The target is a DUF427 domain-containing protein from Alcanivoracaceae, possibly a single domain of it.

Target sequence: MKAIWQGHVLAASNHVIFMGGQHFFPPESVRRNFLVPSERRTRDDWRGEICYFHLQSEDRQITDAAWYYPAPVDDVAAISGYIAFGEGVVIGH

Starting nanobody, numbered sequentially along the chain: QVQLQESGGGLVQAGGSLRLSCAASGSLSNVDSMGWYRQAPGKQREFVAISILGLDNYAGSVKGRFTISRDNAKNTVYLQMNSLEPEDTAVYYCNVLKSRQHYWGQGTQVTVSA

Predicted structure:
Amino acid sequence: MKAIWQGHVLAASNHVIFMGGQHFFPPESVRRNFLVPSERRTRDDWRGEICYFHLQSEDRQITDAAWYYPAPVDDVAAISGYIAFGEGVVIGH
Amino acid sequence: QVQLQESGGGLVQAGGSLRLSCAASGSLSNVDSMGWYRQAPGKQREFVAISILGLDNYAGSVKGRFTISRDNAKNTVYLQMNSLEPEDTAVYYCNVLKSRQHYWGQGTQVTVSA
Repeated sequence: MKAIWQGHVLAASNHVIFMGGQHFFPPESVRRNFLVPSERRTRDDWRGEICYFHLQSEDRQITDAAWYYPAPVDDVAAISGYIAFGEGVVIGH
Repeated sequence: QVQLQESGGGLVQAGGSLRLSCAASGSLSNVDSMGWYRQAPGKQREFVAISILGLDNYAGSVKGRFTISRDNAKNTVYLQMNSLEPEDTAVYYCNVLKSRQHYWGQGTQVTVSA
């Protein structure tokens, strides 16, 4: 399974977790050169705190378009540290 | 498998500093993330600091006061805690993500008195 943005493969893995309508990629599968730390922090009642990255290429940035849960609450701990991507990103094979 | 052991906790007055250490039983050079979490009495465990994809992130309540770091030669993760406040009182846990598996330490108590 791949996450693709502007023809770039952001992540590719056979160990993606699908949860809550989102595809969570293990961090080892993600290409860090497209990620810029964001200062945005939000909270999801289901999964807890959310940390964000911007997606950045040479000529484009999408604000807060990738995220992860550093401390998912309760029985969703499996996605801790896994990266999800926003609507500007196509998920496919 | 990775075993983690925290140390460096203790009693300190508000405004003081502590440095927590997390010794790993294996190499940290191949881990996917490493982080510090804390749990105060009667509360859920919360995120404090995480290094993921080589990028450091902090909970808003500790940003500017706490610093995560590591020494790969010693297989140790650190949390430098400055300007401690009574609200920082908690058991602090180290976590490492390696090969899609989370590993936790046993915790070290930090107590900050007014």

All structures and binding outcomes here are computed predictions, not measurements.

## Design 1: I50L, L53F, L55N

In the binder's CDR2, Ile50 rests on target Tyr68, Leu53 on target Pro27 and Val30, and Leu55 on target Pro37 and Phe53. What happens when I50L, L53F and L55N are made together?

The design ranks about level, so the starting sequence remains the incumbent. The new phenylalanine also reaches target Arg32, Leu35, Phe53 and Ile83, but several contacts elsewhere disappear. Gains and losses may cancel.

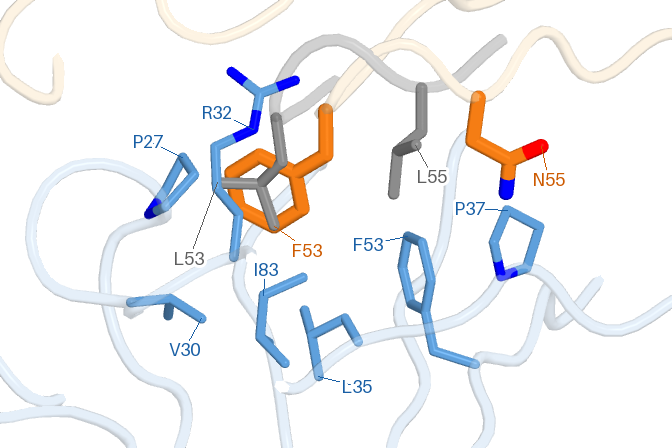
L53F and L55N near target Pro27, Arg32 and Phe53, with old side chains gray, new ones orange and target residues blue. These views use one predicted model apiece and draw its polar contacts as dashes; some don't hold up in repeat predictions, and the text doesn't count them.

## Design 2: L53T

Besides touching target Pro27 and Val30, binder Leu53 makes a backbone hydrogen bond to target Arg32. How does L53T fare?

It ranks far lower, and the model cannot place the binder reliably. Threonine is shorter and more polar, and probably covers this hydrophobic patch poorly.

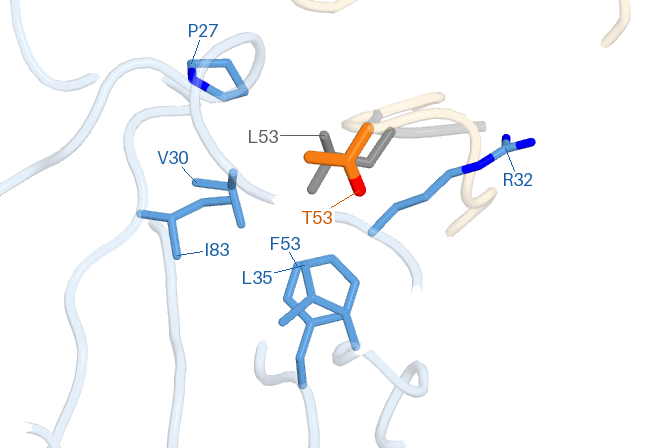
L53T beside target Pro27, Val30 and Arg32.

## Design 3: S33L

Binder Ser33, in CDR1, has no consistent partner on the target. Does S33L make a difference?

This design comes out ahead in the prediction and becomes the incumbent. Leucine only grazes target Gly81, while binder Ile50 loses target Tyr68, so the contacts do not readily explain the gain.

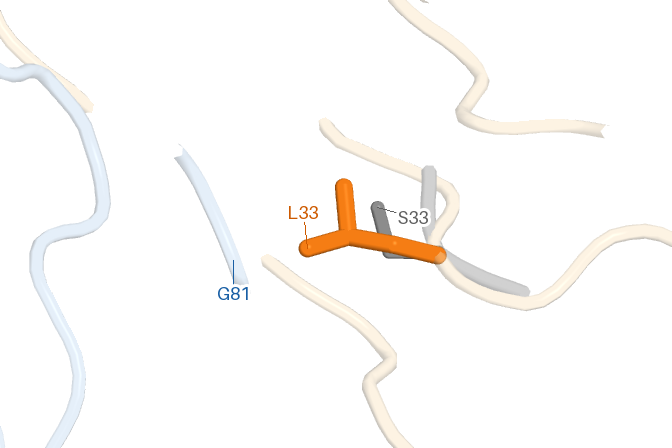
S33L beside target Gly81.

## Design 4: L53F, L97I, R100L

Binder Leu53 and Leu97 both touch target Pro27. Binder Arg100 lies against target His15 and Pro26 and forms a salt bridge with target Glu28. What do L53F, L97I and R100L do in combination?

The predicted loss is large, with no dependable binding arrangement. L53F was tolerated in design 1, which casts suspicion on the CDR3 substitutions, but none is isolated.

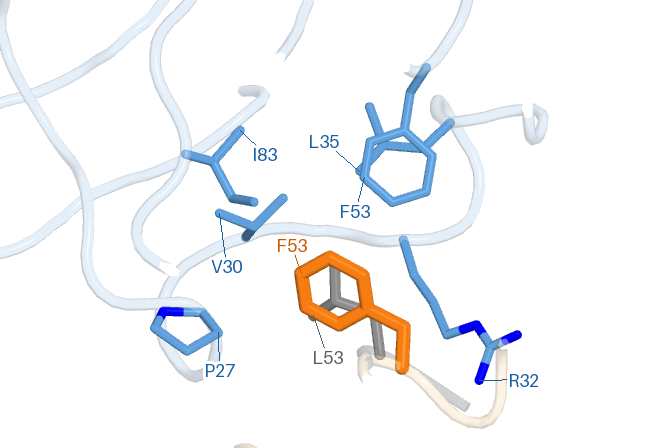
L53F near target Pro27, Val30 and Phe53.

## Design 5: S99Y

Binder Ser99, in CDR3, just brushes target Glu28. What does the larger side chain of S99Y bring?

The ranking hardly moves, and the incumbent stays. Tyrosine finds no lasting contact, suggesting that this position contributes little.

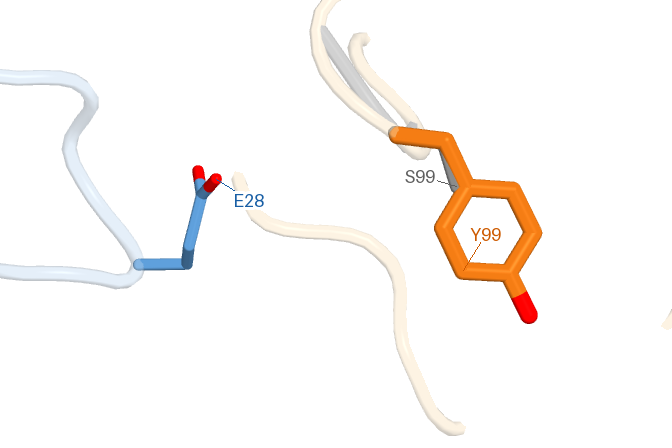
S99Y near target Glu28.

## Design 6: G54V

Binder Gly54 makes glancing contact with target Arg32. How does CDR2 respond to G54V?

The calculation disfavors it, although valine now rests against target Arg32. Glycine permits backbone angles that a branched residue resists, so loop strain may outweigh the added contact.

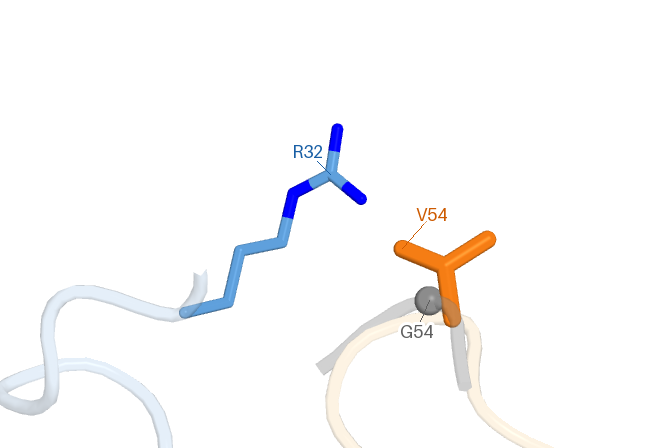
G54V beside target Arg32.

## Design 7: N57V

Binder Asn57 hydrogen-bonds to target Arg41 and Tyr68. What follows from making it nonpolar with N57V?

The result is a poorer predicted binder. Valine only skims those two residues, apparently giving up the hydrogen bonds without reaching enough surface to compensate.

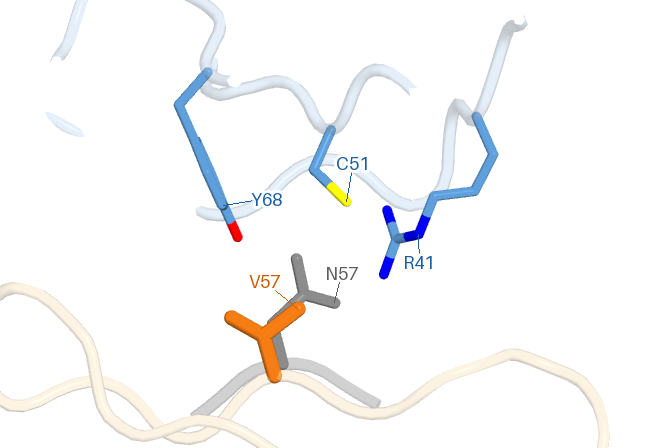
N57V near target Arg41, Cys51 and Tyr68.

## Design 8: L53D

Binder Leu53 covers target Pro27 and Val30, next to the positively charged target Arg32. Where does L53D rank?

It ranks lower. Aspartate forms a salt bridge with target Arg32 but lets go of Pro27 and Val30. As with threonine, the likely cost is lost hydrophobic coverage.

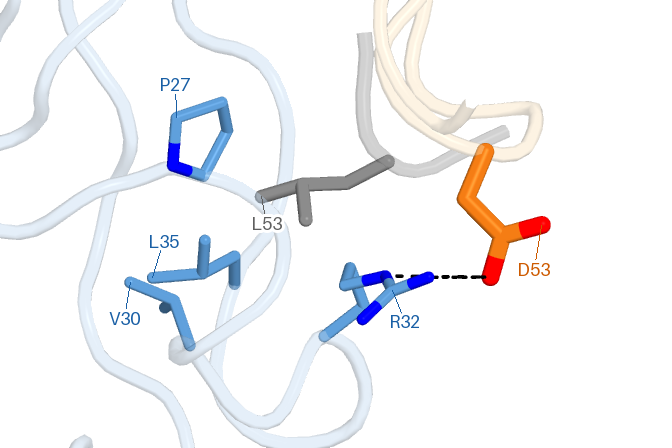
L53D among target Pro27, Val30, Arg32 and Leu35.

## Design 9: Y58K

Binder Tyr58 hydrogen-bonds to target Arg41 through its backbone. What is the effect of Y58K?

The prediction is essentially unchanged, and the substitution is not kept. Lysine retains only a faint contact with target Arg41, so neither the ring nor that bond seems critical.

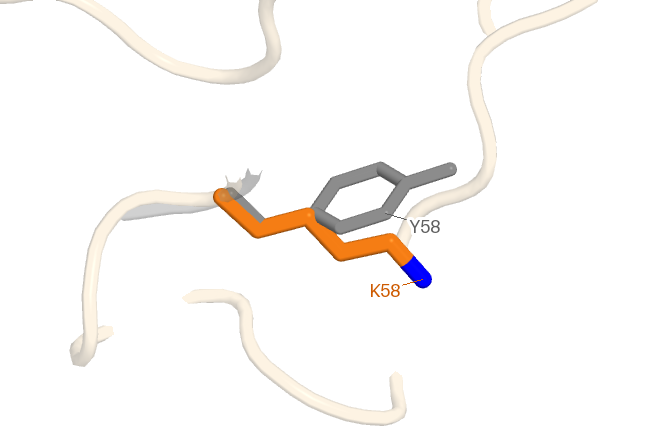
Y58K, with no target residue close enough to be drawn.

## Design 10: R100F

Binder Arg100 touches target His15 and Pro26 and pairs with the charge of target Glu28. How does R100F compare?

It is a predicted gain and becomes the incumbent. Phenylalanine lies against all three residues. Binder Leu33 now settles on target Pro27 and Gly81, binder Leu97 reaches target Tyr82, and binder Asp32 no longer has its charge close to that of target Glu28. The ring's fit and these shifts plausibly outweigh the salt bridge.

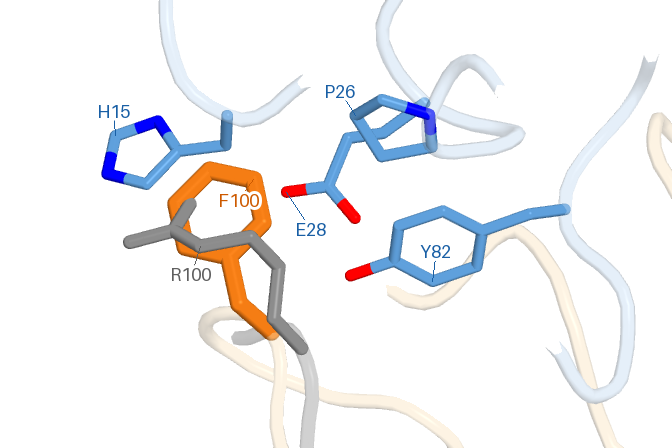
R100F among target His15, Pro26, Glu28 and Tyr82.

## Design 11: H102N

Binder His102 sits against target Ser80 and hydrogen-bonds to its backbone. What happens with H102N, another polar side chain?

The design comes out behind in the prediction. Asparagine loses the bond and keeps only a slight touch on target Ser80, probably because it lacks histidine's reach.

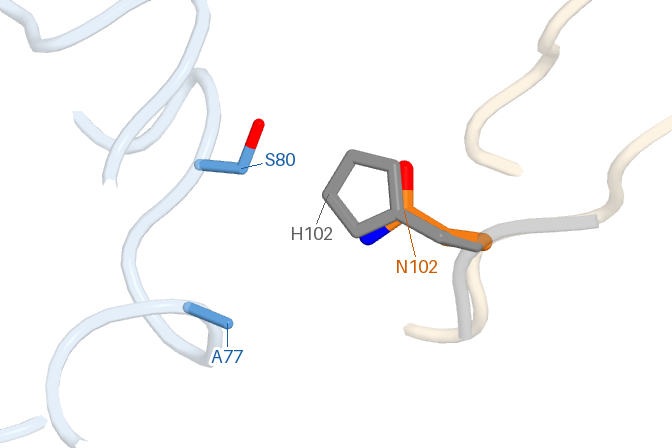
H102N near target Ala77 and Ser80.

## Design 12: F100K

Binder Phe100 covers target His15, Pro26 and Glu28. How does a positive charge fare here in F100K?

It ranks far lower. Lysine just grazes target His15 and Tyr82 and makes no salt bridge. Binder Leu33 loses its contacts, and binder Asp32 again approaches the like charge of target Glu28. The patch seems to prefer a flat group, which phenylalanine and arginine have and lysine lacks.

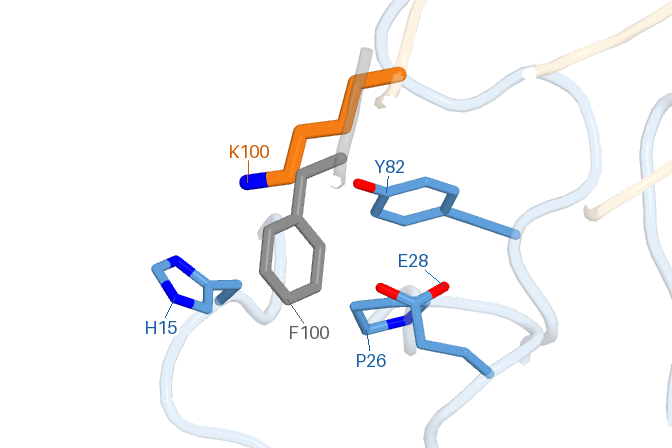
F100K near target His15, Pro26, Glu28 and Tyr82.

## Design 13: N57S, L97P, F100W

Binder Asn57 bonds to target Arg41 and Tyr68, binder Leu97 touches target Pro27 and Tyr82, and binder Phe100 covers target His15, Pro26 and Glu28. What comes of N57S, L97P and F100W together?

The calculation strongly disfavors them and finds no trustworthy placement. Serine may be too short, proline may distort CDR3, or tryptophan may crowd its patch; the effects cannot be separated.

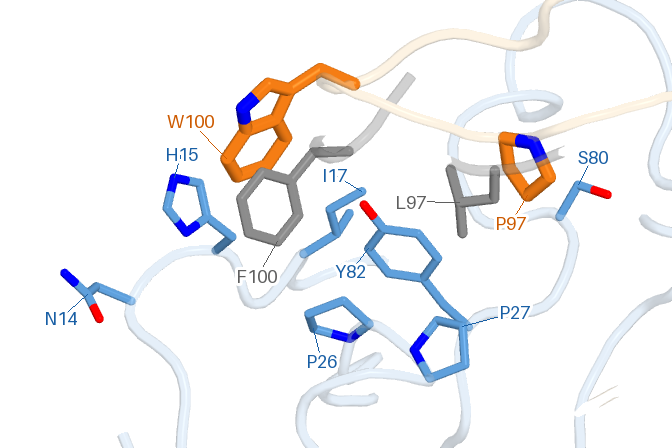
F100W and L97P laid onto the earlier design's pose, near target His15, Pro26, Pro27 and Tyr82.

## Design 14: L33I

Binder Leu33 contacts target Pro27 and Gly81. Does swapping it for its isomer, L33I, matter?

The swap brings a predicted loss. Isoleucine keeps target Pro27 but misses Gly81. It branches closer to the backbone, so shape appears to count here as well as hydrophobicity.

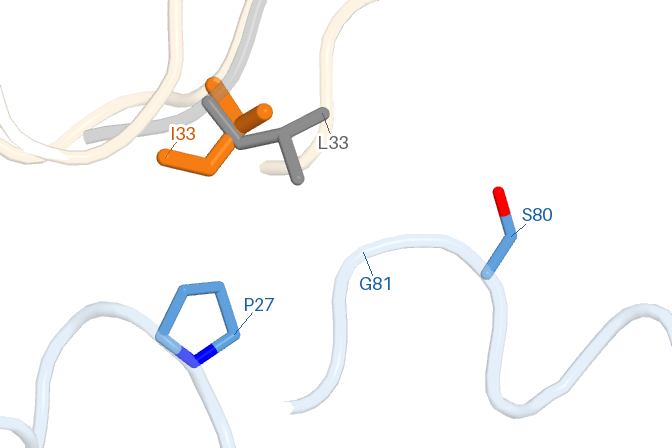
L33I near target Pro27, Ser80 and Gly81.

## Design 15: N57R

Binder Asn57 still holds its hydrogen bonds to target Arg41 and Tyr68. What does the longer side chain of N57R do?

The two designs rank about equally, and the incumbent stands. Arginine gives up both bonds but reaches target Pro37, which may roughly repay the loss.

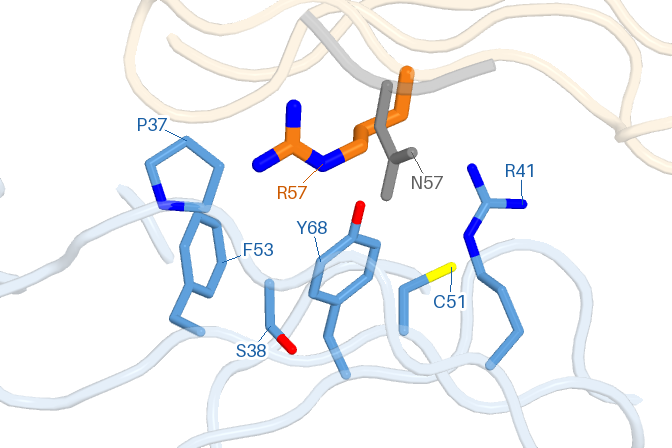
N57R near target Pro37, Arg41 and Tyr68.

## Design 16: N57Y

Starting again from binder Asn57 and its bonds to target Arg41 and Tyr68, how does the aromatic substitution N57Y perform?

It is a better predicted binder and becomes the incumbent. Tyrosine nestles among target Pro37, Arg41, Cys51, Tyr52, Phe53 and Tyr68, and hydrogen-bonds to the backbone of target Tyr52. It probably succeeds by combining broad coverage with a polar anchor, which neither valine nor arginine achieves.

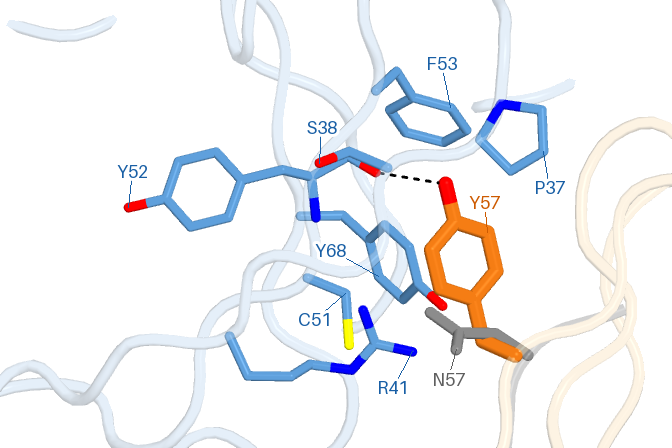
N57Y among target Pro37, Arg41, Cys51, Tyr52, Phe53 and Tyr68.

## Design 17: D32Y, L55I, Y58S

Binder Asp32 lies against target Glu28, binder Leu55 touches target Leu35, Pro37 and Phe53, and binder Tyr58 now only brushes target Arg41. How do D32Y, L55I and Y58S fare together?

The design ranks higher, and all three are carried forward. Binder Tyr32 meets target Glu28 without a negative charge, binder Ile55 trades target Leu35 for Arg32, and binder Ser58 remains peripheral. Binder Leu53 also regains its backbone bond to target Arg32. Removing an acid beside an acid may help, but no substitution can be credited alone.

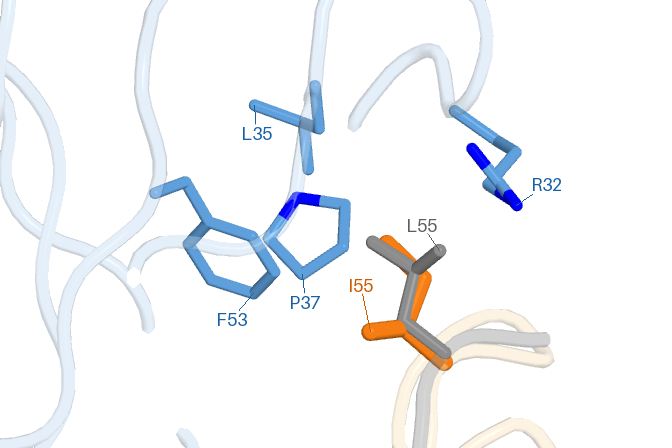
L55I near target Arg32, Leu35, Pro37 and Phe53.

## Design 18: L33S, Y57N, F100R

Binder Leu33 touches target Gly81, binder Tyr57 fills the site around target Cys51 and Tyr68, and binder Phe100 covers target His15, Pro26 and Glu28. What happens when L33S, Y57N and F100R restore the starting residues?

The design falls behind in the prediction. Serine makes only light contacts, asparagine just a hydrogen bond to target Arg41, and arginine meets only target His15. The thinner interface fits the earlier gains from each opposite substitution.

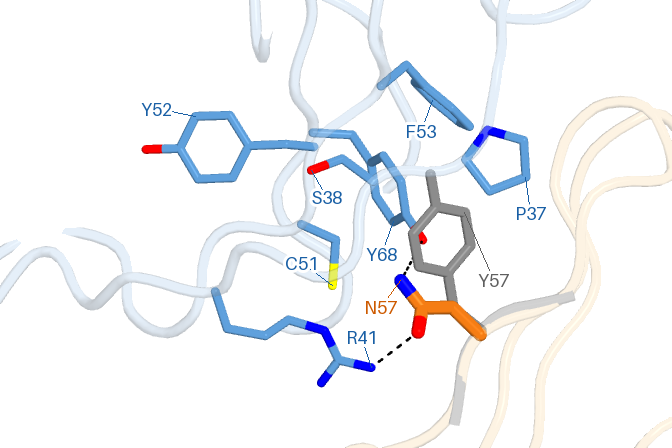
Y57N near target Arg41, Cys51, Tyr52 and Tyr68.

## Design 19: S29A, L33A, F100R

Binder Ser29 has no stable target contact, binder Leu33 touches target Gly81, and binder Phe100 covers target His15, Pro26 and Glu28. What results from S29A, L33A and F100R?

This is a much poorer predicted binder. Binder Ala29 stays clear of the target, binder Ala33 just skims target Pro27, and binder Arg100 retains only target His15. Lost coverage at positions 33 and 100 is the likely cause, though the contacts do not explain why the drop exceeds that of design 18.

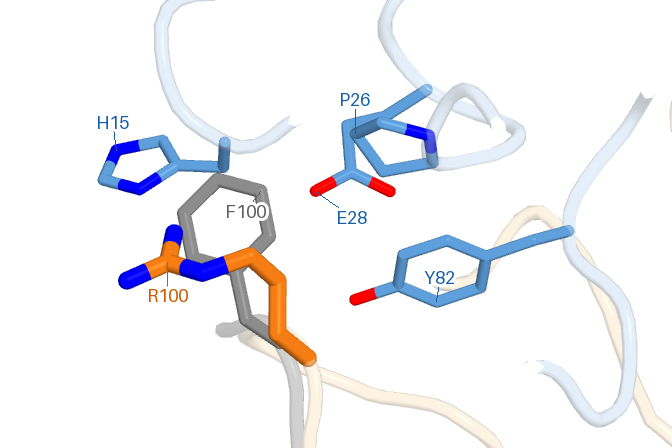
F100R near target His15, Pro26, Glu28 and Tyr82.

## What this target wants

Design 17 is the best overall. It carries D32Y, S33L, L55I, N57Y, Y58S and R100F, ranks far above the start, and has a confidently predicted interface.

Final sequence: QVQLQESGGGLVQAGGSLRLSCAASGSLSNVYLMGWYRQAPGKQREFVAISILGIDYSAGSVKGRFTISRDNAKNTVYLQMNSLEPEDTAVYYCNVLKSFQHYWGQGTQVTVSA

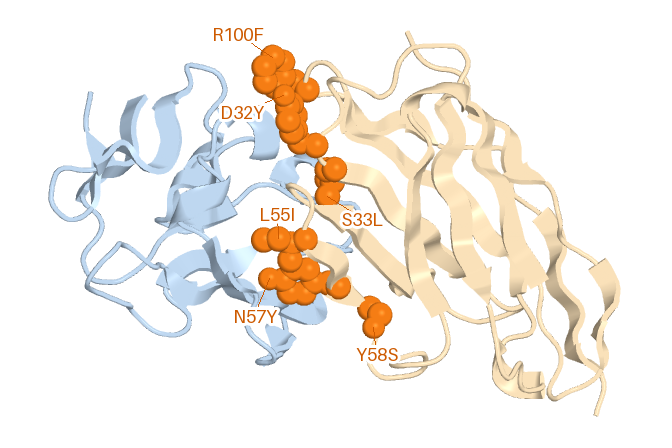
The final complex, with the target pale blue, the binder pale orange and side chains that differ from the start as orange spheres.

The predictions favor broad hydrophobic and aromatic coverage, anchored by hydrogen bonds to the target's backbone. In CDR2, they favor Tyr57 against target Arg41, Cys51, Phe53 and Tyr68, a sizeable nonpolar residue such as Leu53 by target Val30 and Arg32, and glycine at 54. In CDR3, they favor Phe100 over target His15, Pro26 and Glu28, and His102 at target Ser80. In CDR1, they favor Leu33 by target Gly81.

Binder Ile50, Ile52, Ile55 and Leu97 add nonpolar contacts, Tyr32 meets target Glu28, and framework Tyr37 and Phe47 flank target Pro70, though none of these is tested alone. Binder positions 58 and 99 appear tolerant.

The calculation disfavors threonine or aspartate at binder position 53, valine at 54 or 57, isoleucine at 33, lysine at 100 and asparagine at 102. At both 53 and 100, it prefers a well-fitting nonpolar side chain to one that forms a salt bridge.